The target is a putative archaeal ribosomal RNA large subunit methyltransferase H, with this sequence: MYMGRIIVHLHGRPSDKKMAGLIEDYSSRLKSKVKIEIHNSKLSTEDYISKLPENTILLDEGGEMMSSFEFSKRFEEWVIQTEDTNLAIGPADGFSKGHNHRTISLSPMTFPHELAAVMLIEQLYRSYEISRGSSYHRA

The starting binder is a nanobody, numbered here sequentially along its chain: QVQLQESGGGLVQAGGSLRLSCAASGNTFSILIMGWYRQAPGKEREFVAGIGRRVTKYADSVKGRFTISRDNAKNTVYLQMNSLKPEDTAVYYCAAKGFGDEGAYWGQGTQVTVSS

Structure prediction before any mutation:
């Protein structure tokens, strides 16, 4: 009936007020095109992964890297399809090996998981702006 | 605030071709993605093809037979349907995703009937 949504999964509610504020700001700009799903912060990494949909893409510094332009193309593919797209930020200690999920990387550098969540949602917003041809992205 | 008007549907023999058009009007600056969905009687609406600024996507069942394109000057999206089969029979809906809480804008649909 409806086009697929993009769902961002977090391990626990952001505890840093400034990070939570940025997540809310970018999410509101996206106007329900992106849903935030917050999981119990007491879940082990293994249990957290087990609760994610099977085709969830995990954010991990060793994952597939792409430019903002390439990410925005992936965003357009996600928005077009009927299936929901699930993206997950890891717990503070990151994701362990041994899962079968695809991974993507925003940077080869390591970031705190709350900052990584801000960066992901900002890249989703940037992709939205690229897709509609606005001046937000200067490429 | 965005209105979509489909046209080009009709009756065609298997193996034939049709070209659907979808003209968008109103606040078209907010449209990111336009696409085509179809619904056969008693079935759920299913994705056929979509077009964004840099991306096109097709359902597996129509790849190689259908082509989506757009004319930005006319705010119009086209679906060229070749090698039509009876199972392509459906009401075809144009859809657009824009800003807003409701997700997508939909046209009223155009009937495509493929006879054997």
């Amino acid at each position: 009936m409806y086009m697929g949504r993009i769902i961002v999964h977090l391990h626990g509610r952001p505890s840093d007020k400034k990070m939570a504020g940025l997540i809310e700001d970018y999410s509101s700009r996206l106007k329900s095109k992106v849903k935030i799903e917050i999981h119990n912060s007491k879940l082990s990494t293994e249990d957290y992964i087990s609760k994610l949909p099977e085709n969830t893409i995990l954010l991990d510094e060793g994952g597939e890297m792409m430019s903002s332009f390439e990410f925005s193309k992936r965003f357009e593919e996600w928005v077009i399809q009927t299936e929901d797209t699930n993206l997950a930020i890891g717990p503070a200690d990151g994701f362990s090996k041994g899962h079968n999920h695809r991974t993507i990387s925003l940077s080869p550098m390591t970031f705190p998981h709350e900052l990584a969540a801000v960066m992901l949602i900002e890249q989703l917003y940037r992709s939205y702006e690229i897709s509609r041809g606005s001046s937000y992205h200067r490429a | 605030q965005v209105q979509l008007q489909e046209s080009g549907g009709g009756l065609v023999q298997a193996g034939g071709s049709l070209r659907l058009s979808c003209a968008a009007s109103g606040n078209t600056f907010s449209i990111l993605i336009m696409g085509w969905y179809r619904q056969a009687p008693g079935k759920e609406r299913e994705f056929v093809a979509g077009i964004g600024r840099r991306v096109t996507k097709y359902a597996d069942s129509v790849k190689g037979r259908f082509t989506i394109s757009r004319d930005n000057a006319k705010n119009t999206v086209y679906l060229q349907m070749n090698s039509l089969k009876p199972e392509d029979t459906a009401v075809y809906y144009c859809a657009a995703k824009g800003f807003g809480d409701e997700g997508a804008y939909w046209g009223q649909g155009t009937q495509v009937t493929v006879s054997s």

The site combines the target's N-terminus, the stretch from Arg29 to Lys33, the largely helical run from Phe69 to Gln81, and the segment from Tyr128 to Gly133. All structures and binding effects below are computed, with nothing measured. The starting nanobody, which the modelling cannot place reliably on the target, serves as the current lead until a mutant beats it.

Do L32I in CDR1 and F99W in CDR3 leave the binder's affinity intact? Yes, predicted affinity is about the same. One mutation rearranges an aliphatic side chain and the other enlarges an aromatic one, but the placement stays uncertain, and neither is kept.

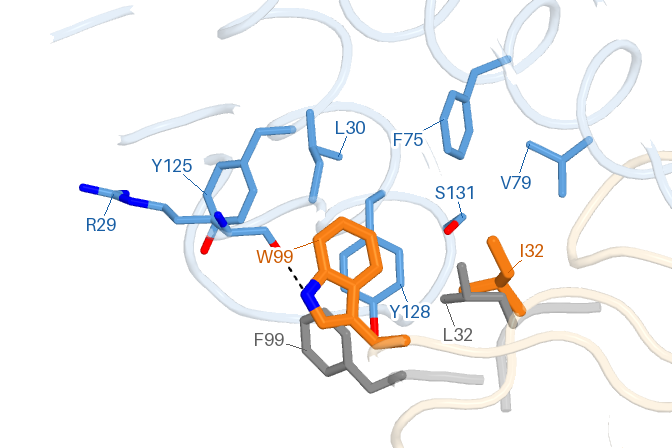
L32I and F99W near the target's Leu30, Phe75 and Tyr128, with old side chains in gray, new ones in orange and target residues in blue. These views use one predicted model apiece and draw its polar contacts as dashes; the text goes by what most predictions agree on, which may be fewer bonds.

Is it fair to say that A104P outperforms the current lead? No, it is predicted to underperform. Proline restricts the CDR3 backbone, but without a dependable model of either complex, no contact can explain the drop.

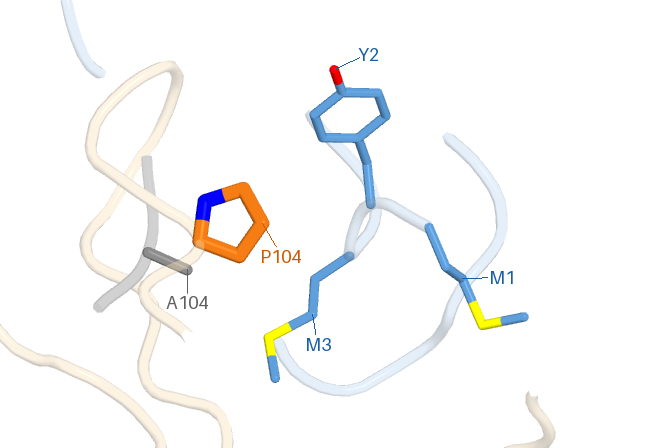
A104P with the target's Met1, Tyr2 and Met3.

What does A104K do to binding? It weakens predicted binding. The same CDR3 position now carries a long, positively charged side chain, and the nanobody still finds no settled position. Alanine stays.

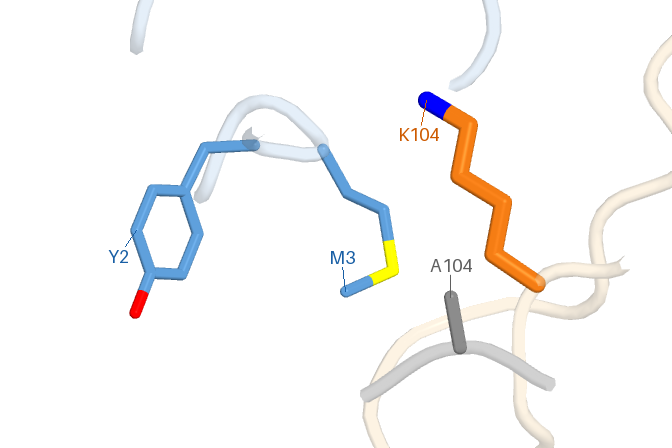
A104K with the target's Tyr2 and Met3.

What's the binding outcome of V55H? A predicted reduction. A small hydrophobic residue in CDR2 gives way to a larger, more polar ring, though the models are too uncertain to show why that hurts.

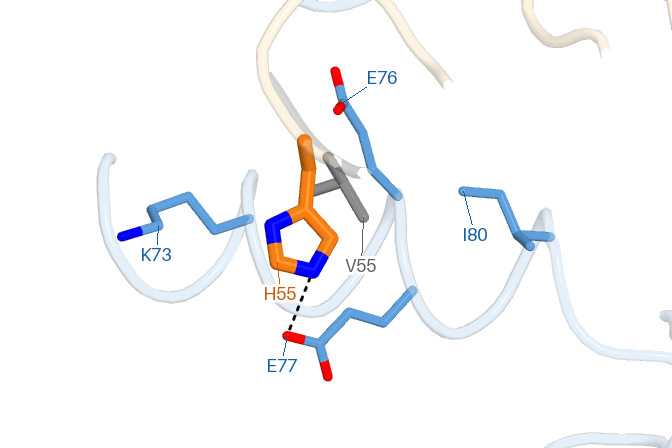
V55H with the target's Lys73, Glu76, Glu77 and Ile80.

Do I33V in CDR1 and D101L in CDR3 leave binding intact? Yes, essentially untouched in the prediction. This mutant does have a readable interface: Val33 rests against the target's Met3, Val79 and Ile80, and Leu101 against its Ser32. Those contacts bring no clear advantage, so the starting sequence remains the current lead.

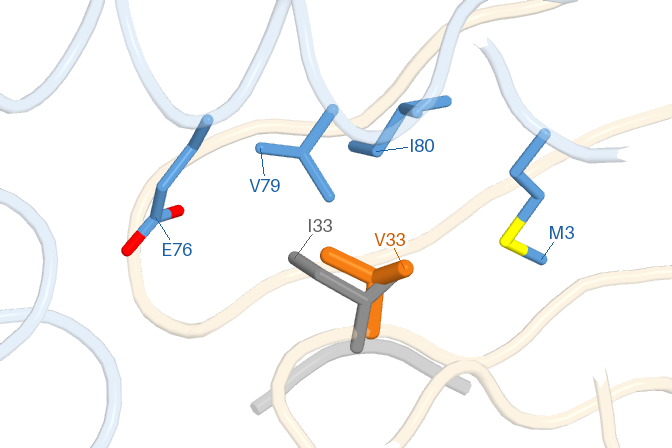
I33V with the target's Met3, Glu76, Val79 and Ile80.

Does the CDR3 pair G98R and F99T preserve affinity? No, predicted affinity drops. The pair adds a bulky charge and removes an aromatic ring. With no trustworthy placement, the loss cannot be traced to either mutation.

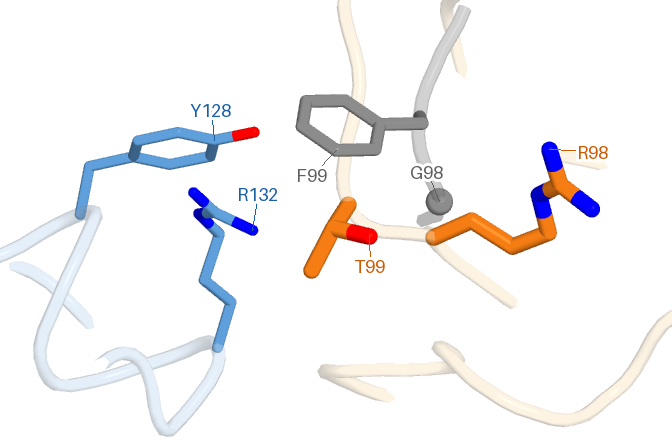
G98R and F99T near the target's Tyr128 and Arg132, with the old binder overlaid on the new pose.

Does K97G outperform the current lead? Yes, it is predicted to bind better, and the nanobody now takes up a defined position. Gly97, in CDR3, only grazes the target's Met3, so the benefit probably comes from removing the lysine, whose charge may be unwelcome beside that hydrophobic residue. This mutant becomes the current lead.

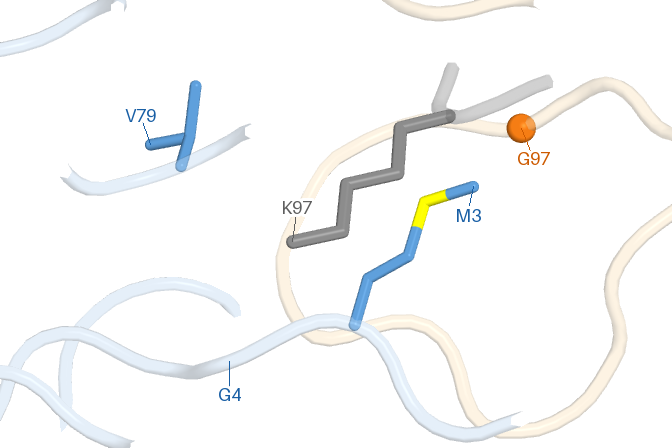
K97G with the target's Met3, Gly4 and Val79.

What does G98A do to binding? Nothing notable; predicted binding holds steady. Gly98 brushes the target's Met3, while alanine has no lasting contact. Next door, the binder's Phe99 gives up the target's Val79 and picks up Leu30 and Tyr128, apparently an even trade. Glycine stays.

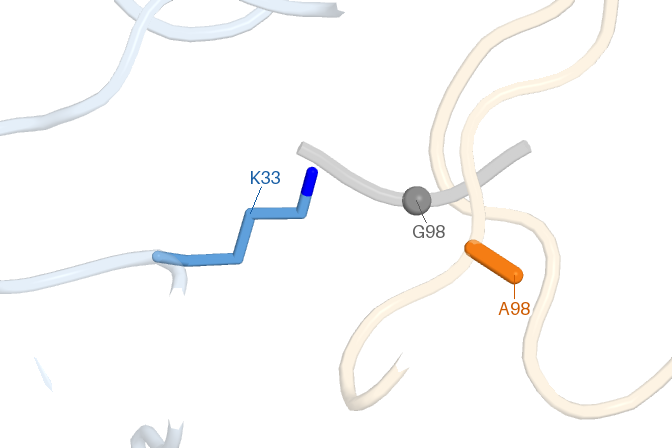
G98A with the target's Lys33.

What's the binding outcome of F99I? A predicted improvement. Phe99 lies against the target's Ile6, Lys33, Val34, Phe75 and Val79, whereas Ile99 keeps Lys33 and otherwise meets Leu30 and Tyr128. The gain comes even though the binder's Leu32 loses the target's Ser131 and its Arg54 loses a hydrogen bond to the Ser72 backbone. A compact hydrophobic side chain may simply seat CDR3 more comfortably than a ring does. F99I joins the current lead.

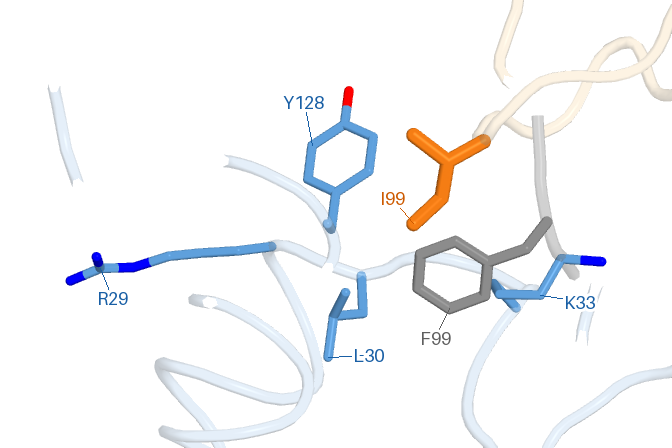
F99I with the target's Arg29, Leu30, Lys33 and Tyr128, with the old binder overlaid on the new pose.

Does R54E leave binding intact? No, it is predicted to impair binding. Arg54, in CDR2, hydrogen bonds to the target's Ser72 and to the backbone of Phe69, and forms a salt bridge with Glu76. Glutamate loses these, though it touches Phe69 and Lys73 and keeps a backbone hydrogen bond to Glu76. The nanobody shifts, and new contacts elsewhere do not compensate. The likely trouble is that a hydrogen bond donor has been replaced by a negative charge next to an acidic target residue.

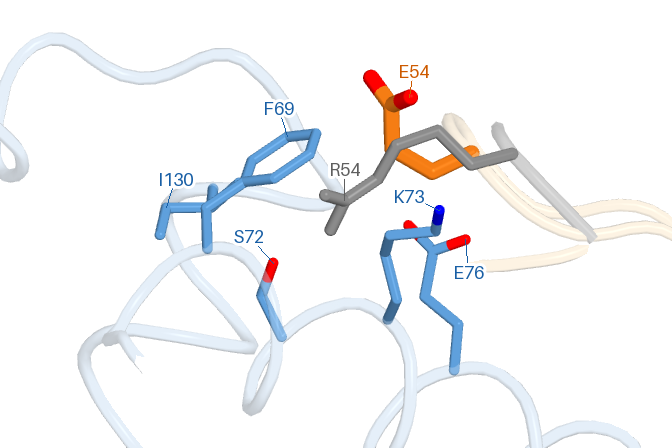
R54E with the target's Phe69, Ser72, Lys73 and Glu76.

Does affinity survive I99W? No, predicted affinity falls. Tryptophan leaves the target's Leu30, keeps Lys33 and Tyr128, and reaches the patch that phenylalanine occupied: Ile6, Val34, Phe75 and Val79. It even hydrogen bonds to the backbone of Gly4. Touching more residues need not mean fitting better, and since both aromatics trail isoleucine, a ring may be too bulky here. Ile99 stays.

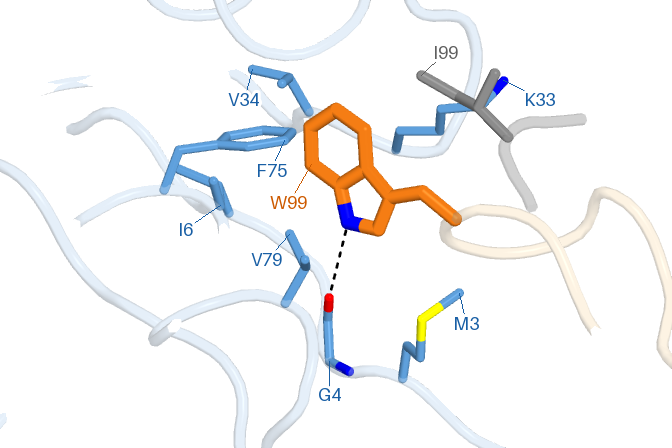
I99W with the target's Gly4, Ile6, Lys33, Val34, Phe75 and Val79.

Is it fair to say that G98V beats the current lead? No, predicted performance is on par. Glycine skims the target's Met3 and Lys33, and valine skims only Met3. The binder's Arg54 recovers its hydrogen bond to the Ser72 backbone, to no evident effect. As with alanine, a side chain at position 98 seems to find little to hold.

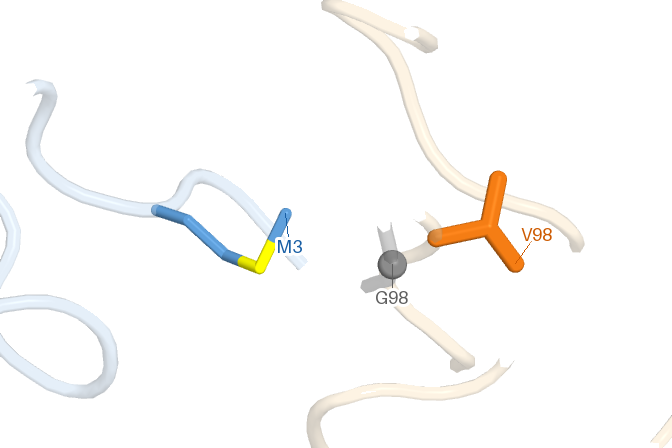
G98V with the target's Met3.

What do T28I in CDR1 and G52A in CDR2 do to binding? They strengthen predicted binding by a large margin. Position 28 has no steady target contact as either residue. Gly52 only just reaches the target's Ile80, while Ala52 sits against Glu76. The backbones of the binder's Arg53 and Val55 gain hydrogen bonds to Glu76, and Ile99 adds the target's Lys31, although Arg54 gives up its packing and salt bridge with Glu76.

Alanine may steady CDR2 in a shape that presents its backbone to the glutamate. The mutations arrive together, however, so neither can take the credit alone. Both enter the current lead.

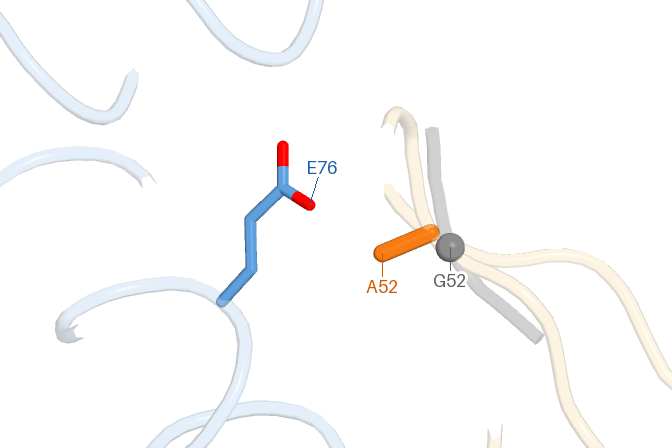
G52A with the target's Glu76.

What's the binding outcome of G97Y? No meaningful shift is predicted. Where glycine lightly touches the target's Met1 and Met3, tyrosine presses against Met3. Meanwhile the binder's Leu32 loses Met3 and Tyr128, and its framework Tyr37 loses the target's Tyr2, so gains and losses may cancel. Glycine stays, but room for a tyrosine suggests that size alone was not the lysine's problem.

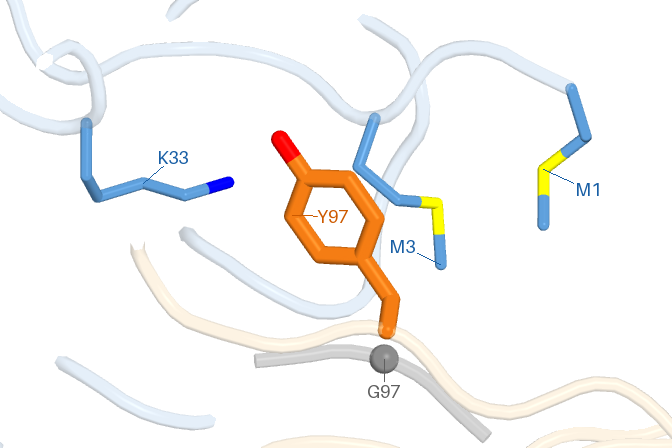
G97Y with the target's Met1, Met3 and Lys33.

Does A96V leave binding intact? Yes, the prediction hardly moves. Ala96 in CDR3 makes glancing contact with the target's Met1, and valine has no steady partner. The binder's Arg54 regains its salt bridge with Glu76 and its hydrogen bond to the Ser72 backbone, which hints that neither is decisive. The mutation is dropped.

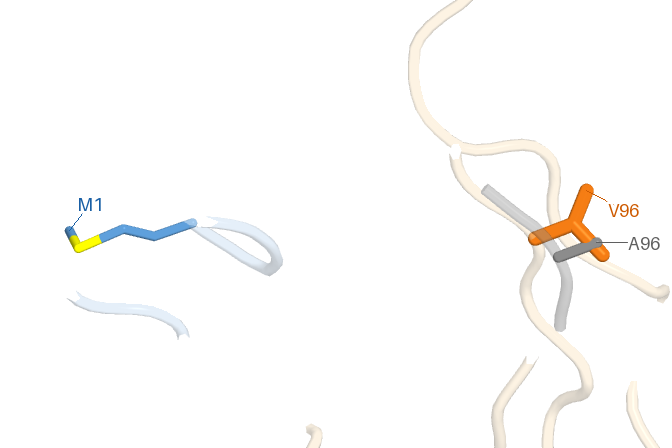
A96V with the target's Met1.

Does G100Q preserve affinity? Yes, predicted affinity is much the same. Gly100 in CDR3 lies at the fringe of the target's Lys31 and Ser32. Glutamine merely brushes Lys31, and the binder's Ile99 loses its contact with that lysine. The new amide finds no hydrogen bond partner on the target, and glycine stays.

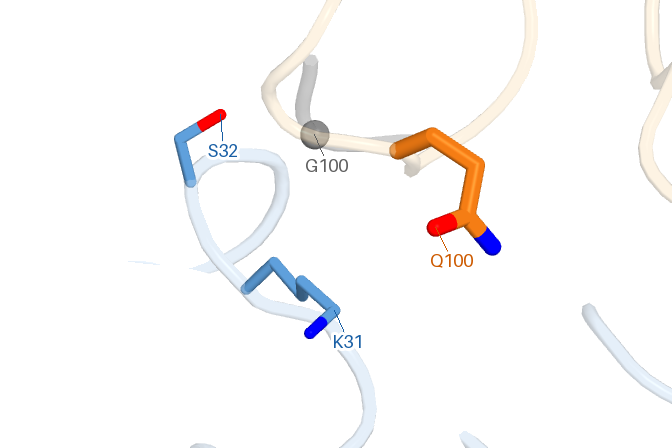
G100Q with the target's Lys31 and Ser32.

Does the mutant with L32I and A104P outperform the current lead? Yes, it is predicted to bind better. In CDR1, Ile32 keeps leucine's contacts with the target's Met3, Tyr128 and Ser131 and adds Phe75 and Arg132. In CDR3, Ala104 has no steady contact, whereas Pro104 nestles against the target's Met1 and Tyr2. The binder's Arg53 also gains a hydrogen bond to the backbone of Ile130.

Both mutations are kept, and their separate shares are unknown. On the starting sequence, A104P was predicted to hurt, and L32I paired with F99W made no difference. Their packing may pay off only once the rest of the nanobody is well seated.

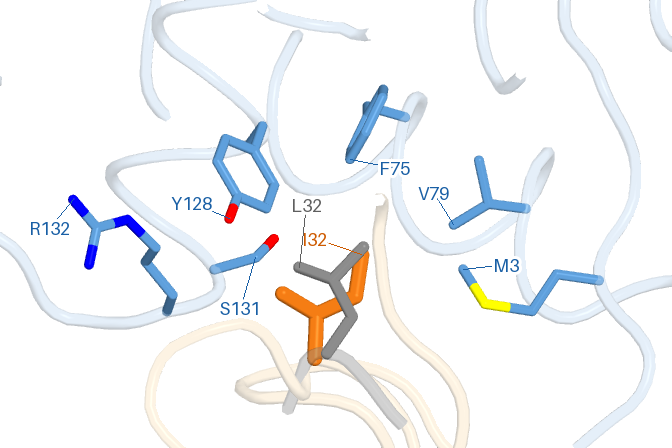
L32I with the target's Met3, Phe75, Tyr128, Ser131 and Arg132.

That mutant is the best design overall, with a confidently modelled interface and far better predicted binding than the start. It carries T28I, L32I, G52A, K97G, F99I and A104P: QVQLQESGGGLVQAGGSLRLSCAASGNIFSIIIMGWYRQAPGKEREFVAGIARRVTKYADSVKGRFTISRDNAKNTVYLQMNSLKPEDTAVYYCAAGGIGDEGPYWGQGTQVTVSS

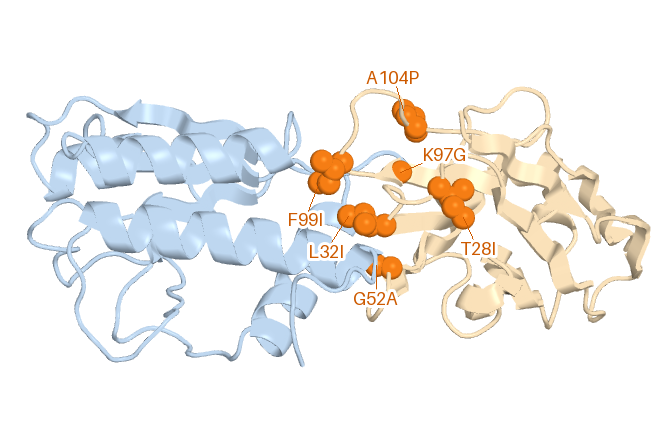
The final complex, with the target in pale blue, the binder in pale orange and the side chains that differ from the start as orange spheres.

So what does this target want? The predictions favor hydrophobic cover for its N-terminal Met1, Tyr2 and Met3, supplied by the binder's Ile32, Ile33, Ala95 and Pro104 and the framework aromatics Tyr37, Phe47 and Trp106. Tyr37 and Ala96 add hydrogen bonds to the target's backbone there. Branched aliphatic side chains suit the neighboring surfaces, with Ile32 reaching the target's Phe75 and Tyr128, Ile33 its Val79 and Ile80, and Ile99 its Leu30, Lys31, Lys33 and Tyr128.

In CDR2, the models favor hydrogen bonding. The backbones of binder residues 53 to 55 hold the target's Glu76, with a small alanine at 52 and a valine at 55 lying alongside. Arg53 bonds to the backbone of the target's Ile130 and Ser131, and Arg54 to its Phe69 and Ser72.

The predictions argue against glutamate at binder position 54, lysine at 97 and aromatic rings at 99. Histidine at 55 and lysine at 104 also fare poorly, though only tested on the starting sequence. The larger side chains tried singly at 96, 98 and 100, and tyrosine at 97, bring no predicted gain, so those CDR3 positions can stay small.